Varying an antibody against a staphylococcal phosphotransferase family protein

The target is a phosphotransferase family protein from Staphylococcus: IETGEVVTAQHWKNGRELSFKEMHQKRVAQLLKKIHNSKTLLNMLKRMEMEPITPTIMLRKINASLSREVLTHHVVRKALTYLEEHLPILDSRFFTVVHGDVNHNNWLLSDRDELYLVDWEGAMIADPAIDIGMLLSNYVPEQQWSEWLNIYGANDTIELQKRMKWYTVIQSIGMVQWYEEQKRYKDMNTWLKFLNEVMTNNAFI

The starting antibody Fv, with heavy (HC) and light (LC) chains each numbered sequentially: VH: QVQLKESGPGLVAPSQSLSITCTVSGFSLTKVIVNWIRQPPGKGLEWLGMILKNGETLYNSALKSRLSITKDNSKSQVFLKMNSLQTDDTARYYCAREQGTYKEDDLLDYWGQGTLVTVSA VL: DIQMTQTTSSLSASLGDRVTISCRASHDIFDDVNWYQQKPDGTLKLLIYYASKLQSGVPSRFSGSGSGTDYSLTISNLEQEDVATYFCQQDFKVPLTFGGGTKLEIK

A model of the two together, with the target as the first chain:
Amino acid sequence: IETGEVVTAQHWKNGRELSFKEMHQKRVAQLLKKIHNSKTLLNMLKRMEMEPITPTIMLRKINASLSREVLTHHVVRKALTYLEEHLPILDSRFFTVVHGDVNHNNWLLSDRDELYLVDWEGAMIADPAIDIGMLLSNYVPEQQWSEWLNIYGANDTIELQKRMKWYTVIQSIGMVQWYEEQKRYKDMNTWLKFLNEVMTNNAFI
Amino acid sequence: QVQLKESGPGLVAPSQSLSITCTVSGFSLTKVIVNWIRQPPGKGLEWLGMILKNGETLYNSALKSRLSITKDNSKSQVFLKMNSLQTDDTARYYCAREQGTYKEDDLLDYWGQGTLVTVSA
Amino acid sequence: DIQMTQTTSSLSASLGDRVTISCRASHDIFDDVNWYQQKPDGTLKLLIYYASKLQSGVPSRFSGSGSGTDYSLTISNLEQEDVATYFCQQDFKVPLTFGGGTKLEIK
């Protein structure tokens, strides 16, 4: 599935990825808003018979898939407790197309200065806070979150920040698991440190 | 009032199985993690394993093939079973509570008194 | 597995003294270390968690410090009731592992 502005193979080869610092730009928030509001993309996912992915489903999946090696880490067990106790209860009417992997390597800038989001393997019908939280927590200084959210078209509420934190925690556990499976233990340890920082950080509240 | 109390057989012959019951009060087993630790006479502490809130278990790999930890939430009991006992399994066996919170309070905050198990022919 | 080393196995001190017990981890454990007191009758009590946080009900003369691989427990103004063996324990990753213990005696 391709969304946002379509990129041909020829145009993609003549462009570049965004840098870490460029993810702060207004046009990133604007494209993400466009994607999340796209009825065309939402209808495409519905025709593929995708079911909405709720926090309950996400938690069930992570509990079922975590290896015993990952569970040996204290911060992972603490994070799982956090996820259970703070499980968001959501109205599915707010579910949208969600990319699921909005890291800077998936944002292409064409030689015509046109911005595209690629690599839609993880696309789902879910809470847009999944993408927003990943982008803000990794790329935007907290002092600028309200401004970014205003450009995106959302209110910076305590409730939104709690959802973003919840998704950041569950995704971080997923990254620990992924790197453990790849036997990339240095990268796994980096994500364990990040997870610990998120768990002890009061910035979301 | 939080309490844990171990109850075991005292004396066991080599090659037989050990069963110890940890009876708890003042908290729910569904809300905590319970750990088993032993101490041979005159020696240090050795962690044996834990049972998580949801009933999943993690074991000390050196003893994994011989250990089973289970619990009955409705009876407020946690069970340690160890097979193929040898004389070097002689130790005081403790159960200890881990609160299992997501904050910095995650620790073995309450211990049972320990029960001595002697493995002797 | 993460090894925890307490190089001092026994220590004698006088009432009112300040004593420090050291503990070294084989790997960085990110302050996830606890300290326990074992009285002569075998009972165990948590004193310090997460390297430096005092457990509720523990006298303030107990304190913990350290980072990385090096940690310590300090007992100031030593009292007779402090006669015990003291263990450090890493909680970063299972298997949970303990130092060998430091037995504290009063001269």
């Amino acid at each position: 599935i391709e969304t946002g502005e379509v990129v041909t193979a020829q145009h993609w080869k003549n462009g570049r990825e965004l840098s870490f610092k460029e993810m702060h730009q207004k046009r990133v928030a604007q494209l993400l808003k466009k994607i999340h509001n796209s009825k065309t993309l939402l209808n495409m996912l519905k025709r593929m018979e995708m079911e909405p992915i709720t926090p309950t489903i996400m938690l069930r999946k992570i509990n079922a898939s975590l290896s015993r090696e990952v569970l040996t880490h204290h911060v992972v067990r603490k994070a799982l407790t956090y996820l259970e106790e703070h499980l968001p209860i959501l109205d599915s009417r707010f579910f949208t197309v969600v990319h699921g992997d909005v890291n800077h390597n998936n944002w292409l800038l064409s030689d015509r200065d046109e911005l595209y989001l690629v690599d839609w393997e993880g696309a789902m019908i879910a809470d847009p806070a999944i993408d927003i939280g990943m982008l803000l927590s990794n790329y935007v200084p907290e002092q600028q979150w309200s401004e970014w959210l205003n450009i995106y078209g959302a209110n910076d509420t305590i409730e939104l920040q709690k959802r973003m934190k919840w998704y950041t925690v569950i995704q971080s556990i997923g990254m620990v698991q992924w790197y453990e499976e790849q036997k990339r233990y240095k990268d796994m340890n980096t994500w364990l440190k990040f997870l610990n920082e998120v768990m002890t950080n009061n910035a979301f509240i | 009032q939080v309490q844990l109390k171990e109850s075991g057989p005292g004396l066991v012959a080599p090659s037989q199985s050990l069963s110890i019951t940890c009876t708890v009060s003042g908290f729910s087993l569904t809300k905590v993690i319970v750990n088993w630790i032993r101490q041979p006479p005159g020696k240090g502490l050795e962690w044996l394993g834990m049972i998580l809130k949801n009933g999943e278990t993690l074991y000390n790999s050196a003893l994994k093939s011989r250990l089973s930890i289970t619990k009955d939430n409705s009876k407020s009991q946690v069970f340690l079973k160890m097979n193929s006992l040898q004389t070097d399994d002689t130790a005081r066996y403790y159960c200890a509570r881990e609160q299992g919170t997501y904050k910095e309070d995650d620790l073995l905050d309450y211990w049972g008194q320990g029960t001595l198990v002697t493995v002797s022919a | 597995d993460i090894q925890m080393t307490q190089t001092t196995s026994s220590l004698s001190a006088s009432l009112g003294d300040r004593v420090t017990i050291s503990c070294r981890a084989s790997h960085d454990i990110f302050d996830d270390v606890n300290w326990y007191q074992q009285k002569p009758d075998g009972t165990l009590k948590l004193l310090i968690y997460y390297a430096s946080k005092l457990q509720s009900g523990v006298p303030s003369r107990f304190s913990g410090s350290g980072s990385g691989t090096d940690y310590s427990l300090t007992i100031s103004n030593l009292e007779q009731e402090d006669v015990a063996t003291y263990f450090c324990q890493q909680d970063f990753k299972v298997p949970l592992t303990f130092g060998g213990g430091t037995k504290l005696e009063i001269k």

All structures and binding outcomes here are computational predictions, not measurements.

True or false: changing HC leucine 58 to valine and HC lysine 103 to glycine would cost the antibody some binding? True, predicted binding falls sharply. HC Leu58 in CDR-H2 rests against target Leu71, while HC Lys103 in CDR-H3 only grazes target Lys78. The variant has no reliable pose. Valine may be too short, or glycine may loosen its loop, but the effects cannot be separated.

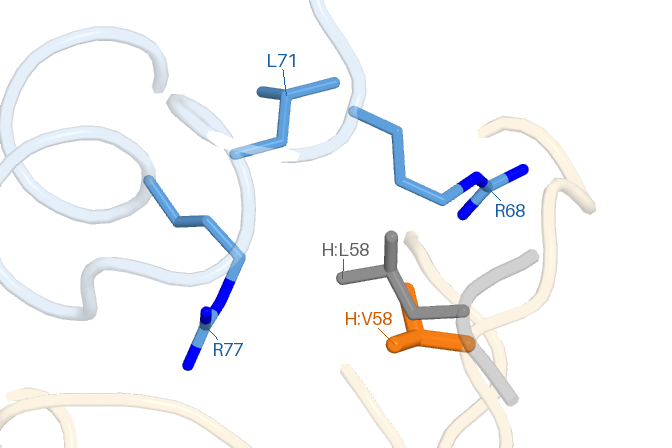
HC leucine 58 to valine near target Arg68, Leu71 and Arg77, with the old side chain gray, the new one orange and target residues blue. Dashes in these pictures mark polar contacts in a single prediction; the discussion ignores those that don't recur across predictions.

Is complex formation favoured or disfavoured by LC phenylalanine 30 to leucine with LC aspartate 91 to threonine? Favoured, the prediction says. In CDR-L1, leucine keeps phenylalanine's contact with target Lys193. In CDR-L3, threonine gives up aspartate's packing and backbone hydrogen bond with target His74, and LC Asp32 also loses its hydrogen bond to that histidine. These contacts do not explain the gain. This variant becomes the parent.

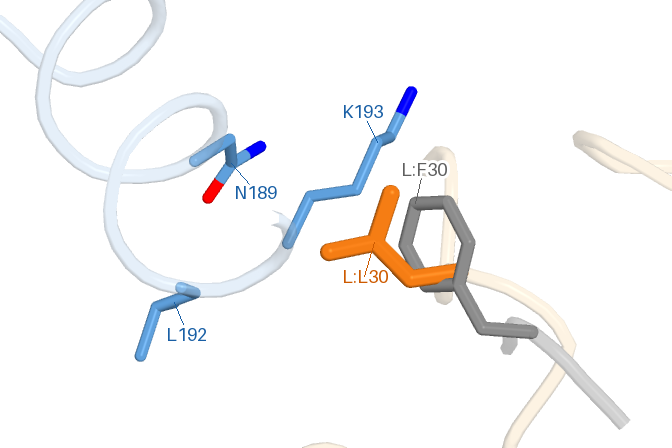
LC phenylalanine 30 to leucine near target Asn189, Leu192 and Lys193.

Could LC aspartate 32 to histidine with LC valine 94 to asparagine weaken the interaction? Yes, it is predicted to. Histidine lies against target His74, which aspartate only brushes, and asparagine keeps valine's packing and backbone hydrogen bond with target Thr72. Elsewhere, HC Tyr102 gains target Met199, but LC Phe92 loses target Leu192. That lost hydrophobic contact may matter, though neither substitution can be singled out. The parent stays.

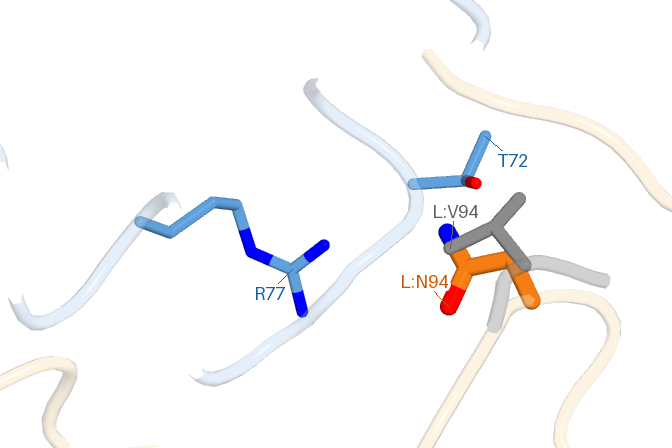
LC valine 94 to asparagine near target Thr72 and Arg77.

Does HC tyrosine 102 to threonine with LC phenylalanine 92 to glutamine represent an improvement? No, a predicted regression. HC Tyr102 in CDR-H3 packs against target Lys78, Tyr82 and His86 and hydrogen bonds to His86. Threonine keeps only the packing with the last two. Glutamine preserves the backbone bond to target His74 but loses phenylalanine's contacts with His73 and Leu192. New interactions, including a salt bridge from HC Glu98 to target Arg77, apparently cannot repay the loss of two aromatic rings.

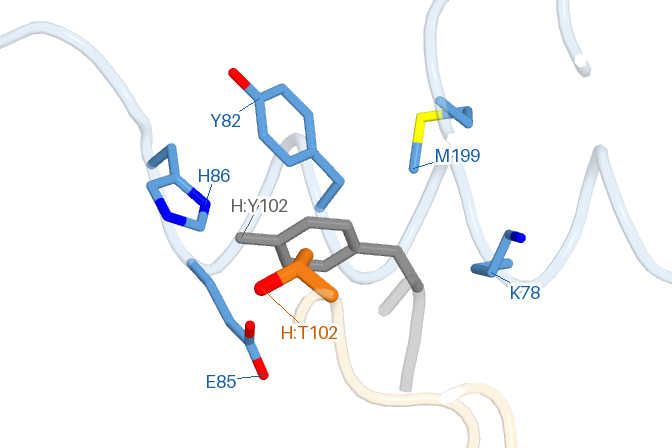
HC tyrosine 102 to threonine near target Lys78, Tyr82, Glu85, His86 and Met199.

Is LC aspartate 32 to alanine with LC phenylalanine 92 to tryptophan an upgrade? No, a predicted downgrade. Alanine loses aspartate's light touch on target His74 and Val75. Tryptophan keeps target Leu192 and the backbone bond to His74, but trades His73 for Val75. The larger ring may fit less well, or the aspartate may be missed. Either way, added contacts from HC Tyr102 and HC Asp106 do not rescue the variant.

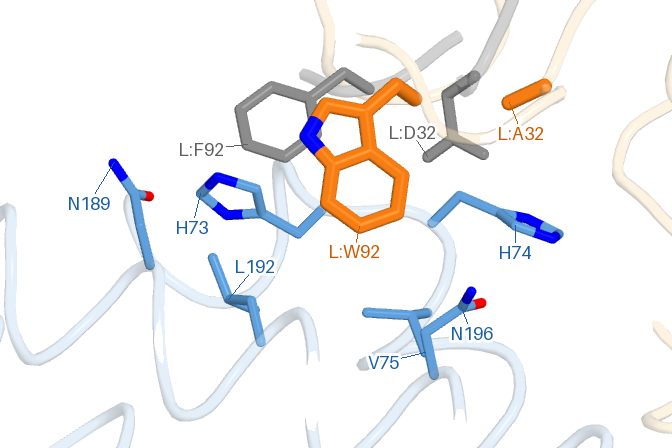
LC phenylalanine 92 to tryptophan and LC aspartate 32 to alanine near target His73, His74, Val75 and Leu192.

Does HC methionine 50 to glutamine raise, lower or preserve binding? It lowers predicted binding greatly. This CDR-H2 methionine only skims target Arg77 in the parent, yet with glutamine no convincing complex forms. So slight a contact explains little. Perhaps the nonpolar side chain supports the surrounding loops in a way that an amide cannot.

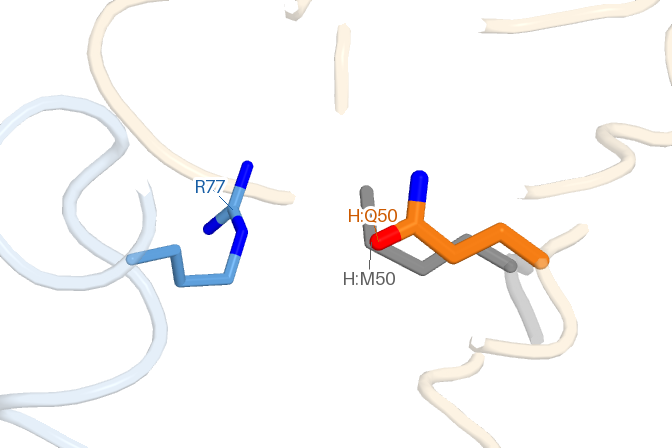
HC methionine 50 to glutamine near target Arg77.

True or false: HC leucine 58 to glutamine would cost some binding? True, and the predicted loss is large. Leucine sits loosely against target Arg68, Leu71 and Arg77, whereas the glutamine variant finds no dependable pose. As the only substitution, it suggests that this spot, lined by a leucine and arginine stems, prefers a nonpolar partner.

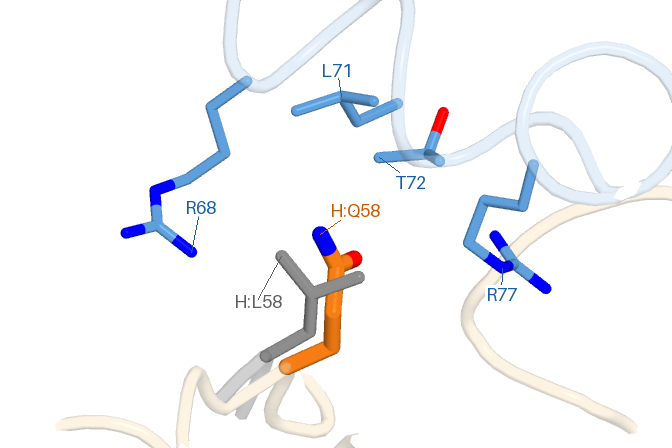
HC leucine 58 to glutamine near target Arg68, Leu71, Thr72 and Arg77.

Is the complex favoured or disfavoured by HC lysine 53 to serine with LC aspartate 32 to serine? Strongly disfavoured in the model. HC Lys53 in CDR-H2 just reaches target Thr81, and LC Asp32 just reaches His74 and Val75. With two serines, the pose becomes uncertain. Both substitutions remove charge and length, and either could be responsible.

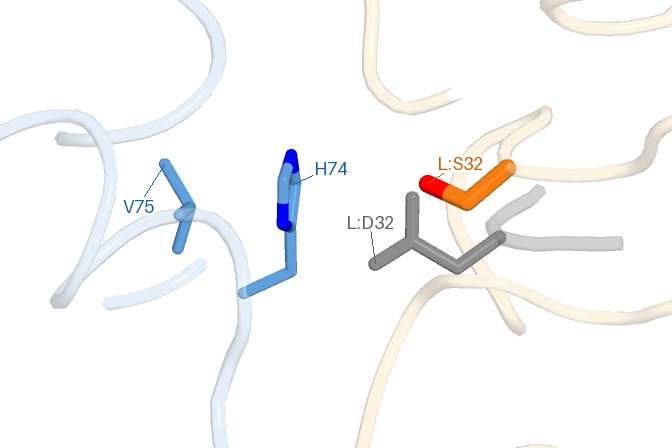
LC aspartate 32 to serine near target His74 and Val75.

Could HC leucine 58 to methionine with LC phenylalanine 92 to histidine weaken the interaction? Yes, severely, according to the prediction. Flexible methionine replaces the leucine beside target Leu71, and a smaller, polar ring replaces the phenylalanine lying against target His73 and Leu192. No trustworthy pose results. Histidine may suit that leucine poorly, but methionine could share the blame.

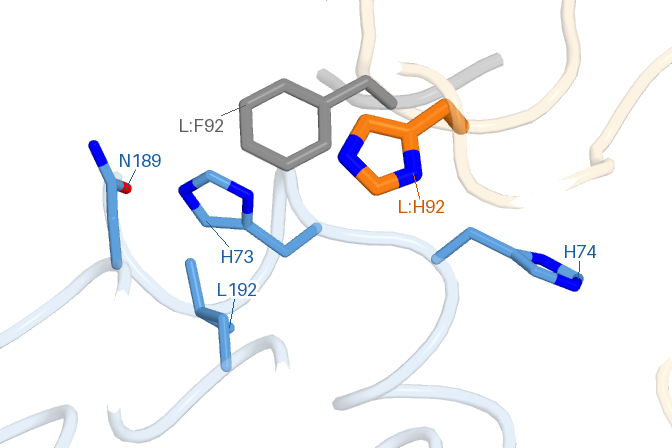
LC phenylalanine 92 to histidine near target His73, His74, Asn189 and Leu192.

Does HC lysine 53 to arginine represent an improvement? No, predicted binding is neither better nor worse. Arginine keeps lysine's faint contact with target Thr81 and adds an equally faint one with Glu85, without a salt bridge. The two long, positive side chains seem interchangeable here, and the parent keeps lysine.

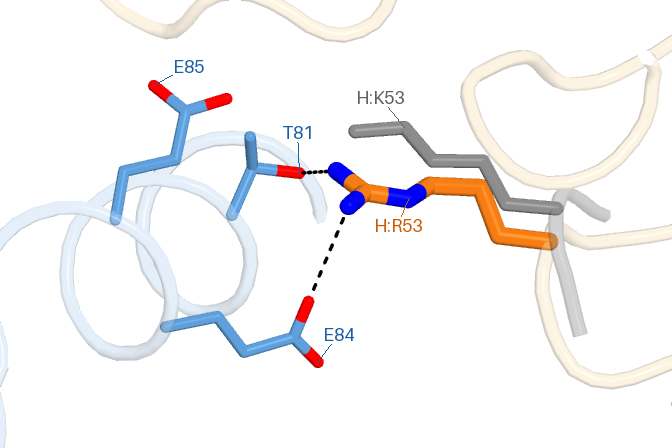
HC lysine 53 to arginine near target Thr81, Glu84 and Glu85.

Is HC leucine 58 to phenylalanine an upgrade? Yes, a predicted upgrade. Where leucine makes only glancing contacts, the ring packs against target Arg68, Leu71 and Thr72. Salt bridges form from HC Glu56 to target Arg68 and from HC Glu98 to target Arg77, and LC Asp32 regains its hydrogen bond to target His74, although HC Tyr102 loses Lys78. A broad, rigid hydrophobe probably fills this patch better than leucine, valine, glutamine or methionine. This is the new parent.

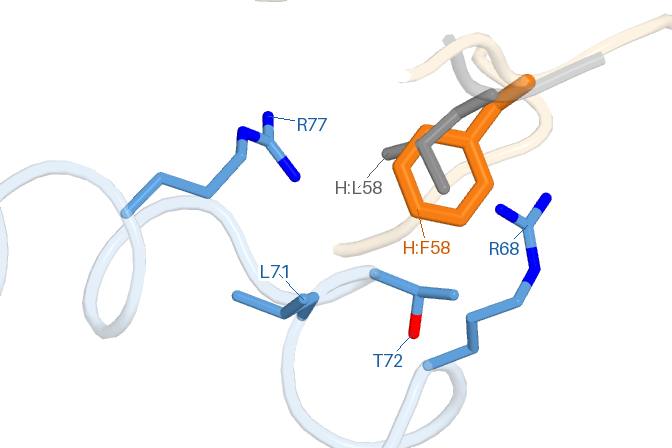
HC leucine 58 to phenylalanine near target Arg68, Leu71, Thr72 and Arg77.

Does HC glutamine 99 to arginine with LC threonine 91 to phenylalanine raise, lower or preserve binding? It raises predicted binding. Neither residue at HC 99, in CDR-H3, holds a target contact, while LC Phe91 lies against target His74, which threonine hardly reaches. HC Tyr102 recovers target Lys78, and the backbone bond from LC Phe92 shifts from target His74 to His73. HC Gly100 loses its bond to target Thr81, and HC Leu107 leaves His74. Ring packing is a plausible source of the gain, but arginine could help indirectly. Both substitutions carry forward.

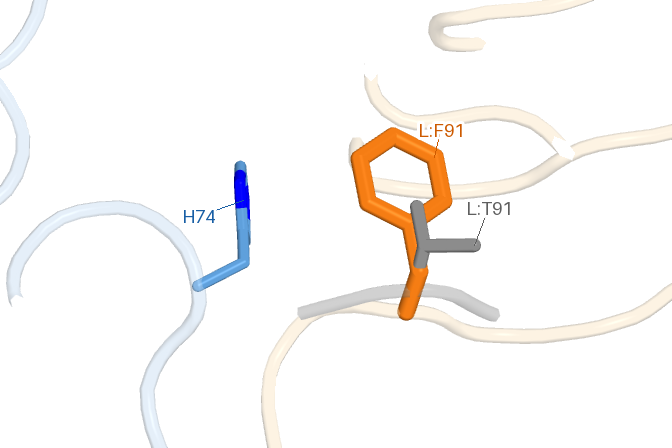
LC threonine 91 to phenylalanine near target His74.

True or false: HC tyrosine 102 to lysine with HC leucine 107 to isoleucine would cost some binding? True, a great deal of predicted binding is lost. Tyrosine spans target Lys78, Tyr82, His86 and Met199 and hydrogen bonds to His86, but lysine makes no lasting contact. Neither does either residue at HC 107, in the same loop. LC Leu30 and LC Phe92 also lose target Asn189 and Leu192, respectively. The missing tyrosine is the likelier cause.

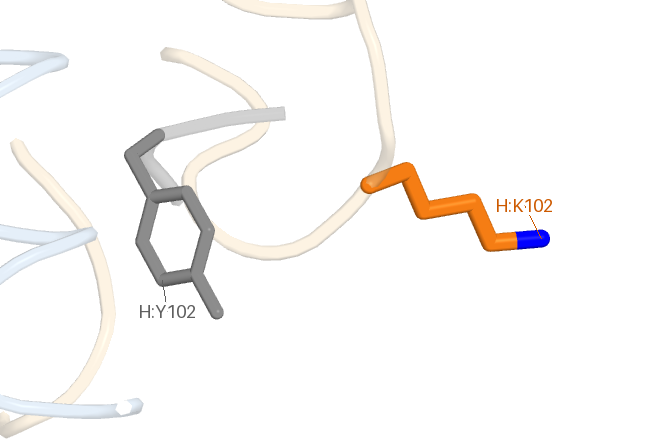
HC tyrosine 102 to lysine, with the old binder laid onto the new pose and no target residue close enough to draw.

Is the complex favoured or disfavoured by HC tyrosine 102 to lysine with LC leucine 96 to phenylalanine? Heavily disfavoured in the prediction. Lysine again loses all of tyrosine's contacts. In CDR-L3, phenylalanine brushes target Thr72 and Arg77, where leucine has no stable contact. HC Met50 settles against target Arg77, while LC Asp32 stops packing against His74. Two large losses sharing the lysine suggest that a flexible, positive chain cannot replace the ring, particularly beside target Lys78.

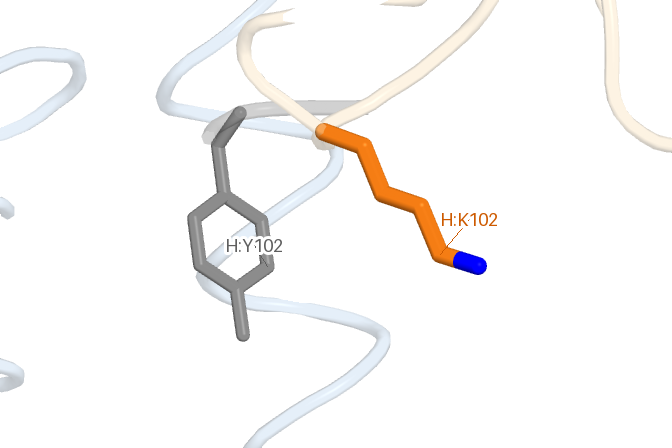
HC tyrosine 102 to lysine, with the old binder overlaid on the new pose and no target residue near enough to show.

The best design overall carries HC leucine 58 to phenylalanine, HC glutamine 99 to arginine, LC phenylalanine 30 to leucine and LC aspartate 91 to phenylalanine. It has a confidently modelled interface and is predicted to bind far better than the starting antibody.

Its sequence is: VH: QVQLKESGPGLVAPSQSLSITCTVSGFSLTKVIVNWIRQPPGKGLEWLGMILKNGETFYNSALKSRLSITKDNSKSQVFLKMNSLQTDDTARYYCARERGTYKEDDLLDYWGQGTLVTVSA VL: DIQMTQTTSSLSASLGDRVTISCRASHDILDDVNWYQQKPDGTLKLLIYYASKLQSGVPSRFSGSGSGTDYSLTISNLEQEDVATYFCQQFFKVPLTFGGGTKLEIK

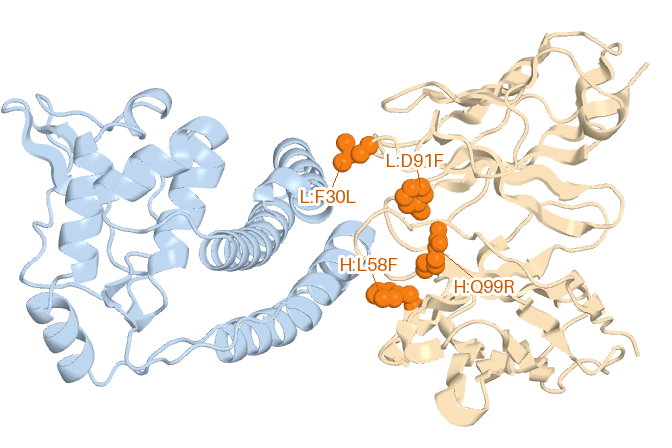
The final complex, with the target pale blue, the antibody pale orange and side chains that differ from the start as orange spheres.

The predictions favour aromatic side chains on this largely helical site: HC Phe58 against target Arg68, Leu71 and Thr72, HC Tyr102 against Lys78, Tyr82, His86 and Met199, LC Phe91 against His74, and LC Phe92 against His73 and Leu192. Only HC Phe58 is shown to help on its own.

Around these rings, the favoured design pairs HC Glu56 with target Arg68 and LC Lys93 with target Glu69. LC Asp32 and HC Asp106 hydrogen bond to target His74, and the backbone of LC Val94 bonds to target Thr72. HC 53, beside target Thr81, accepts lysine or arginine.

The predictions argue against glutamine at HC 50 or HC 58. With less certainty, since these substitutions come in pairs, they also discourage lysine or threonine at HC 102 and replacing LC Asp32 or LC Phe92.